# Minibinder mutations against a BrnT family toxin

A phenylalanine on a strand of the target, a BrnT family toxin from Saprospirales, offered a broad aromatic surface to the starting design. The 89-residue minibinder paired its first strand with that strand and laid its second helix alongside. All structures here were modelled, so every effect on binding should be read as a prediction, not a measurement.

Target: MPQFEWDENRNQSNLEKHSIGFEKAKEVFEDKNALEFRGTFGSELRILIIGKTLSRVLIALVYTMRSTVVRIISARSASNKEAKSYLEHNLSKQSQDEDEH

Starting binder: MFTRKEKAEKLRKYFKKLGFTVKHGGKVYSPNSSEKQIFRALRYFFLYLSTLYDNLGDEPEVREFYEESLRILEEEFGVEEEYEEFLRE

Computed backbone of the complex, before any changes:
């Protein structure tokens, strides 16, 4: 379990705007089926994770790394497109996942 | 008009330059493989851009990255049809 941090003003704004607080949203880091996007963009790393909370709410969350600490920036309920992509891995399709190289 | 193979080669170089990777269920996808994997990665990249914009589009640097990335993909790599298909899904 990583250590988490966030700006409390951002947490309050996010809760007001999206009805999701970061304390709840961080639960997605325990989802072993999460979909995560990583890349170098501009001067700051922005990592996206789409995953489920313990209450089974699907969240789209943006974070960055401060050393080994996860800094949560934004979180909201997943869109339909995000949910579809998350579920493609978990659908009981025999050959849905292709071999990676 | 670029062939599918030509698009895949352009996309491979671009995603490699960005270091773009996708992790899903403990599996890591790299766009260094087959043409099929590159176009799979393209769909994920469109989703990445959409998600980033929806969460942080108010930030000027995120908005600029979003707009520039789409311009490059559509104008320089010719993937307008793939993007429109993604939008319709």

Each step mutated the binder and was compared with the reference, the best design up to that point.

## V62→E and F86→I

V62→E and F86→I together scored below the reference. The new glutamate in helix 3 formed a salt bridge with target R46, but I86 in helix 4 lost the phenylalanine's packing and backbone hydrogen bond with target K81. That loss may have outweighed the bridge, though neither mutation was tested alone.

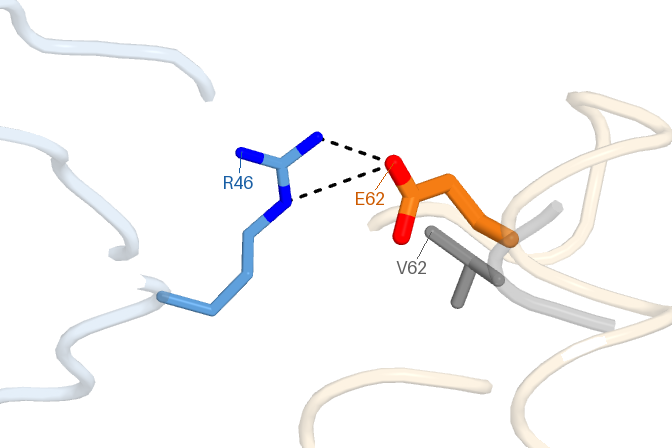
V62→E near target R46, with the old side chain in gray, the new one in orange and target residues in blue. Only one of the repeated predictions is pictured each time, with dashes for its possible hydrogen bonds; only those that persist from model to model count as bonds in the text.

## L47→F

L47→F in helix 2 weakened the modelled interaction. Leucine had fitted against target F37, K81 and E82, whereas phenylalanine touched K81 and S85. The rigid ring probably could not occupy the same space beside F37.

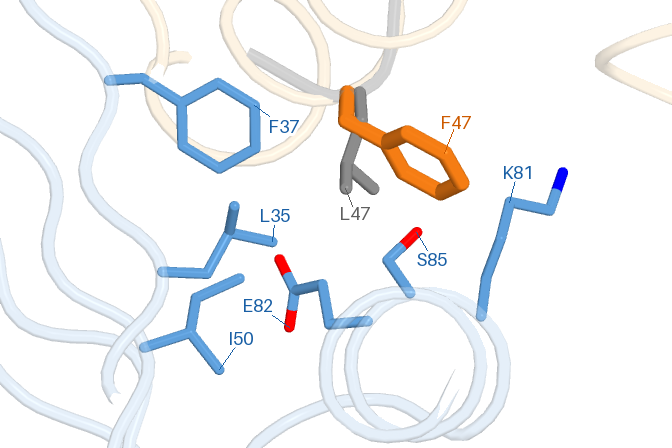
L47→F among target L35, F37, I50, K81, E82 and S85.

## D58→N

With D58→N, predicted binding was essentially unchanged. Neither residue in this loop position made steady contact with the target, so the charge seemed to matter little. The reference was kept.

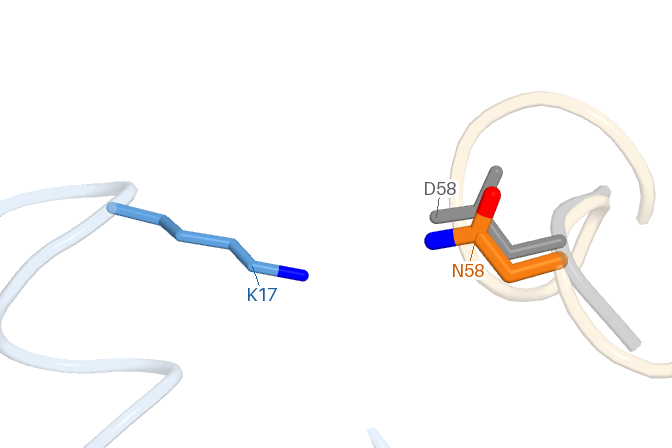
D58→N with target K17.

## L56→P

L56→P was predicted to be damaging. Leucine in helix 2 had rested against target R46, V62 and I73; proline held none of these contacts, and the binder shifted on the target. Proline lacks a backbone NH and restricts the chain, so it may have distorted this end of the helix.

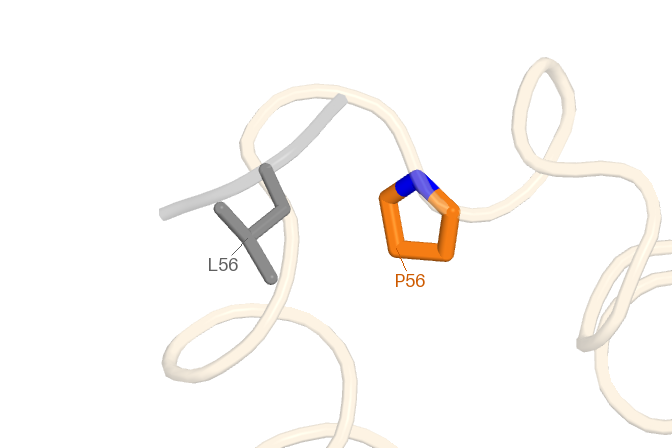
L56→P, with the old binder laid onto the new pose and no target residue close enough to draw.

## T51→Q

T51→Q was computed to be unfavorable. Like threonine, glutamine in helix 2 touched target L48 and hydrogen-bonded to target E82. However, binder Y48 and L52 both lost their packing on target L48, and binder Y44 left target L35. The longer side chain may have crowded its neighbours.

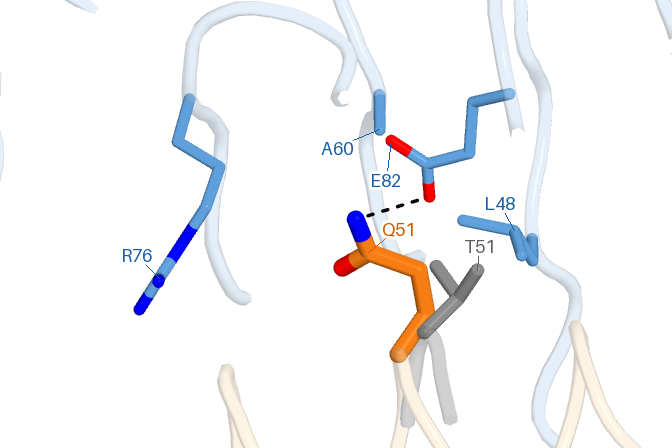
T51→Q beside target L48, A60, R76 and E82.

## F20→Y and V28→Y

The pair F20→Y and V28→Y reduced predicted binding. Loop residue 20 still lay against target F37, and residue 28 in strand 2 had no steady target contact in either form. Binder H24 lost its hydrogen bond to the backbone of target Y86, but the contacts gave no clear explanation.

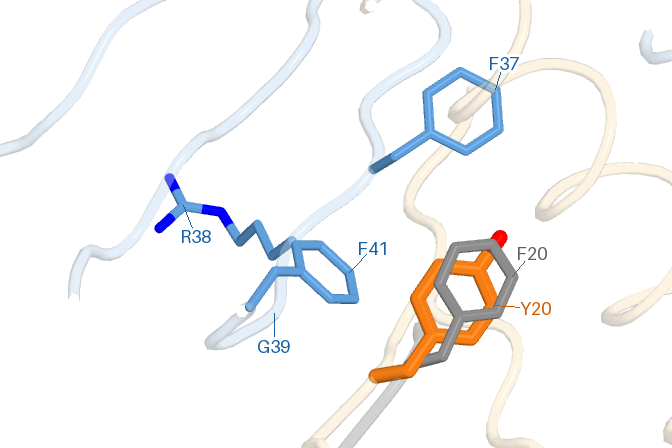
F20→Y next to target F37, R38, G39 and F41.

## E59→A

E59→A was predicted to be tolerated, and the reference stayed. Alanine removed this loop's salt bridges with target R10 and R46. Such pairs can contribute little when water competes for both charges, which may have been the case here.

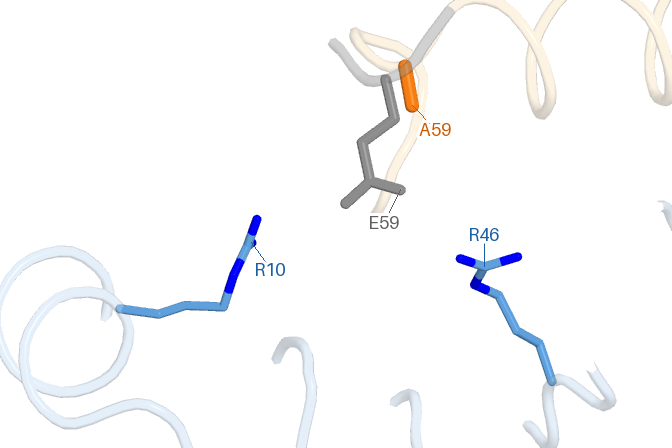
E59→A with target R10 and R46.

## G25→K

G25→K scored above the reference and was carried forward. In the loop after strand 1, lysine kept glycine's backbone hydrogen bond with target A34 and added packing against target N33. It formed no salt bridge, so the benefit plausibly came from extra surface contact or a less flexible backbone.

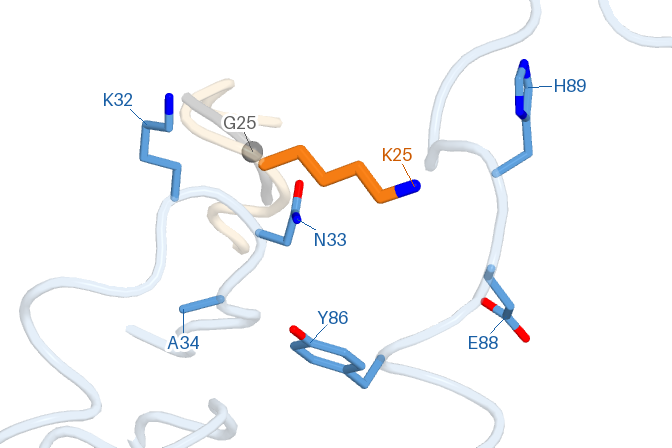
G25→K with target K32, N33, A34, Y86, E88 and H89.

## L18→I and K23→D

The modelled interaction got weaker with L18→I and K23→D. Both kept their backbone hydrogen bonds, to target T40 and E36 respectively. But I18 in helix 1 lost the packing on target F41 that leucine made in this reference, and D23 in strand 1 placed a negative charge near target E36. Either could have been responsible.

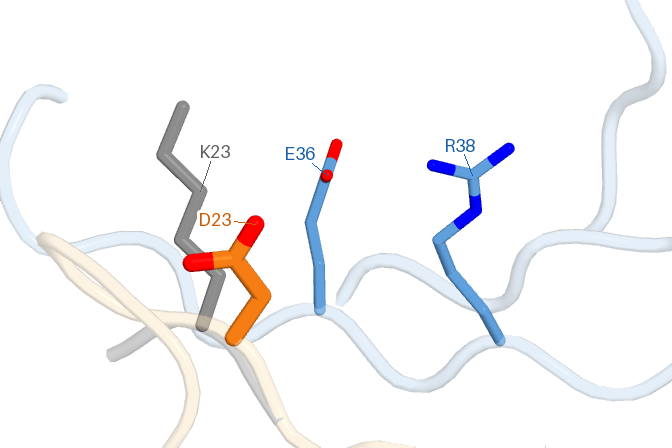
K23→D beside target E36 and R38.

## L56→N

L56→N left predicted binding about level and was not adopted. Leucine's packing on target V62, I73 and S74 gave way to hydrogen bonds with target R46 and S74. The position apparently accepted polar or nonpolar contacts, suggesting that proline had suffered from its backbone geometry or from replacing neither.

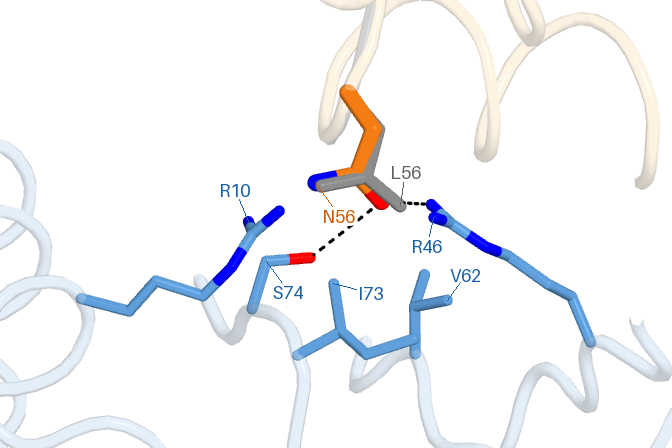
L56→N among target R10, R46, V62, I73 and S74.

## G19→V and F20→N

G19→V with F20→N scored far below the reference, and the binder could no longer be placed reliably on the target. In the loop before strand 1, glycine had only grazed target R38 and G39, while phenylalanine had covered target F37. Valine may have strained the turn, and asparagine removed an aromatic partner, but their effects could not be separated.

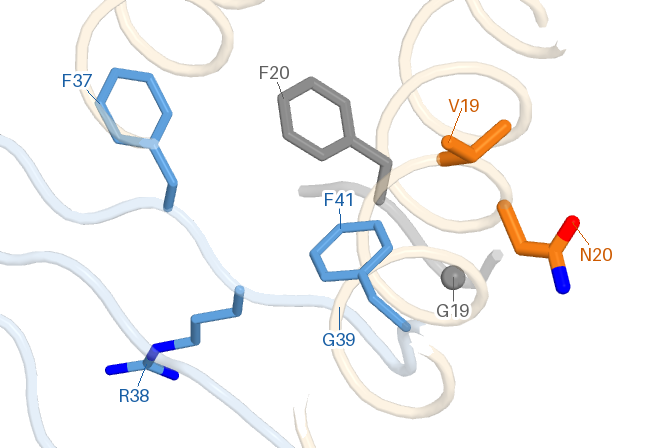
G19→V and F20→N laid onto the earlier pose, near target F37, R38, G39 and F41.

## L87→F

Predicted binding was reduced by L87→F in helix 4. Leucine's backbone had hydrogen-bonded to target K81, whereas phenylalanine made no steady target contact. As the lost bond involved the main chain, the bulkier ring may have acted by nudging the helix.

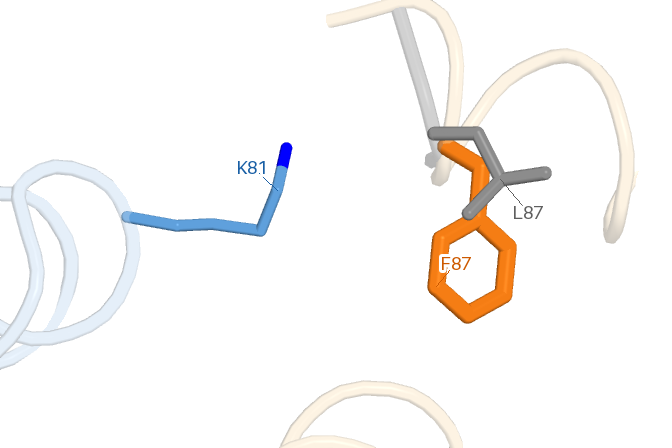
L87→F near target K81.

## L52→E and E89→W

L52→E and E89→W were computed to be strongly unfavorable together. In helix 2, E52 traded packing on target R46 and L48 for a salt bridge with R46. The terminal W89 spread over target K81, K84, S85 and E88, and its backbone bond moved from K81 to K84. Placing a charge in a nonpolar patch was a plausible cost, although the tryptophan could also have contributed.

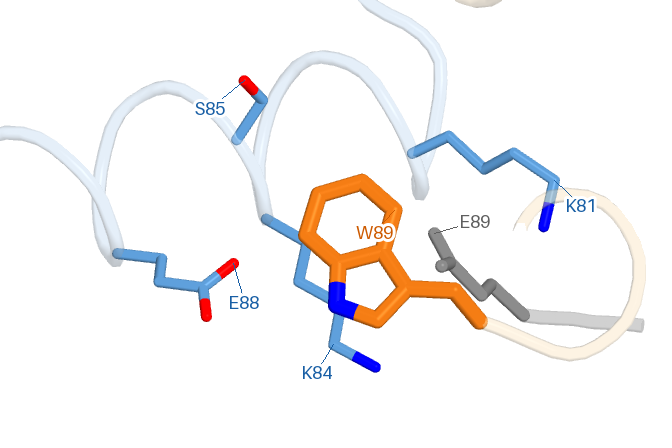
E89→W against target K81, K84, S85 and E88.

## K36→S

K36→S made no appreciable difference to predicted binding, so the reference stood. Lysine in helix 2 had touched and formed a salt bridge with target E98, while serine only brushed target D99. A bridge to the target's probably mobile tail seemed dispensable.

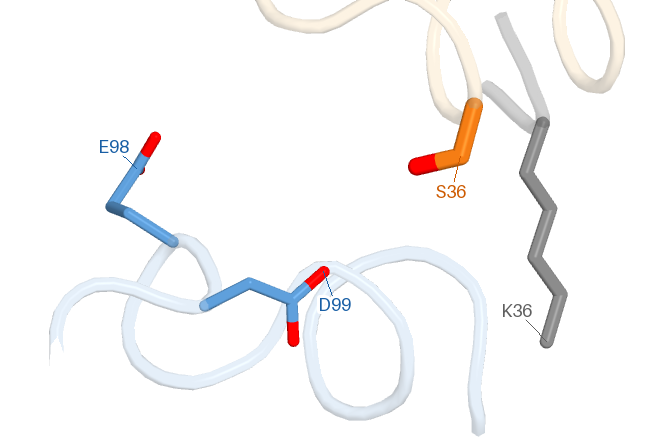
K36→S with target E98 and D99.

## Y48→I and N55→M

Y48→I and N55→M, both in helix 2, improved predicted binding and gave a new reference. I48 stayed against target F37 and F41 but lost tyrosine's packing on target L48 and its hydrogen bond to the target R46 backbone. N55 had hydrogen-bonded to target A60, S74 and R76; methionine instead packed across target A60, V62, S74, A75 and R76. Its flexible, nonpolar chain may have suited this partly hydrophobic surface better than an amide.

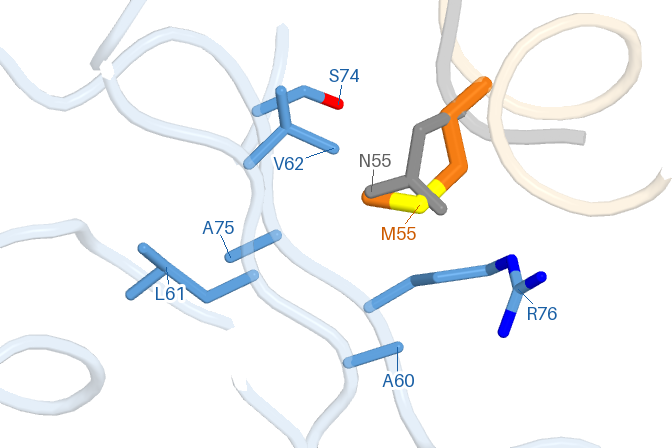
N55→M against target A60, L61, V62, S74, A75 and R76.

## I48→Y

The reversion I48→Y scored about level with the reference, which was retained. Tyrosine kept contact with target F37, exchanged target F41 for G39 and L48, and hydrogen-bonded to the target backbone at G39 and R46. Since either residue served beside M55, the preceding gain most likely came from the methionine.

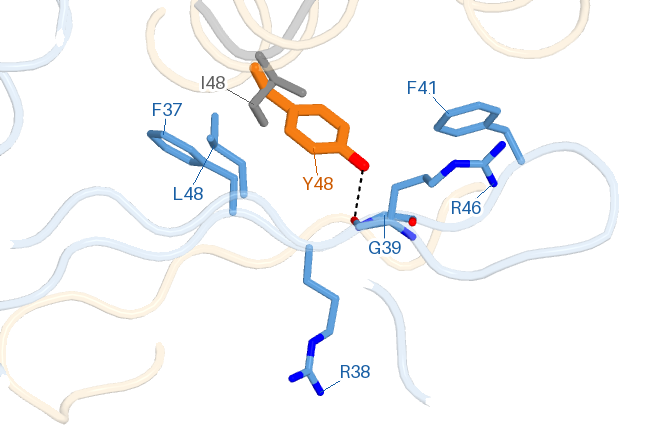
I48→Y among target F37, R38, G39, F41, R46 and L48.

## The resulting design

The best design carried G25→K, Y48→I and N55→M. It scored far above the start, with a confidently predicted interface.

Final binder: MFTRKEKAEKLRKYFKKLGFTVKHKGKVYSPNSSEKQIFRALRYFFLILSTLYDMLGDEPEVREFYEESLRILEEEFGVEEEYEEFLRE

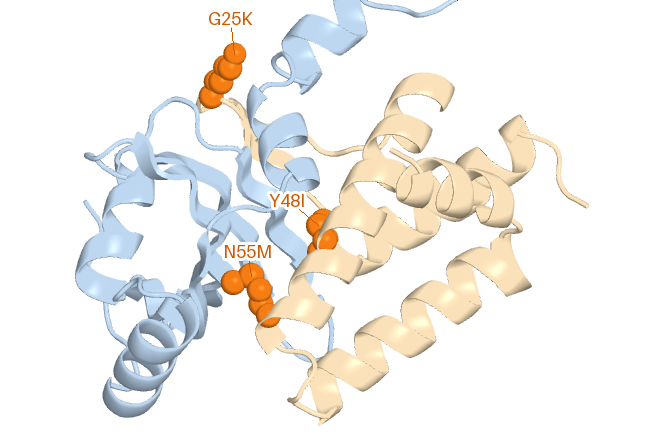
The final complex, with the target in pale blue, the binder in pale orange and the mutated side chains as orange spheres.

## What the predictions favor

The modelled interface rested on backbone pairing of binder residues 18, 21, 23 and 25 with target T40, R38, E36 and A34, and on nonpolar cover for target F37 and F41 from binder residues including F20, V22, Y44, L47 and I48. The predictions favored methionine at binder position 55, across the target surface around A60 and V62, and lysine over glycine at 25. They also preferred leucine at 47 and compact threonine at 51, which hydrogen-bonded to target E82. Position 48 accepted isoleucine or tyrosine, and 56 leucine or asparagine, while the charges at 36, 58 and 59 were individually dispensable.

The predictions argued against proline at binder position 56, bulkier residues at 47, 51 or 87, and changes that loosened helix 4 from target K81. On the less certain evidence of paired mutations, they also favored preserving binder G19 and F20 and avoiding acids at 23 and 52.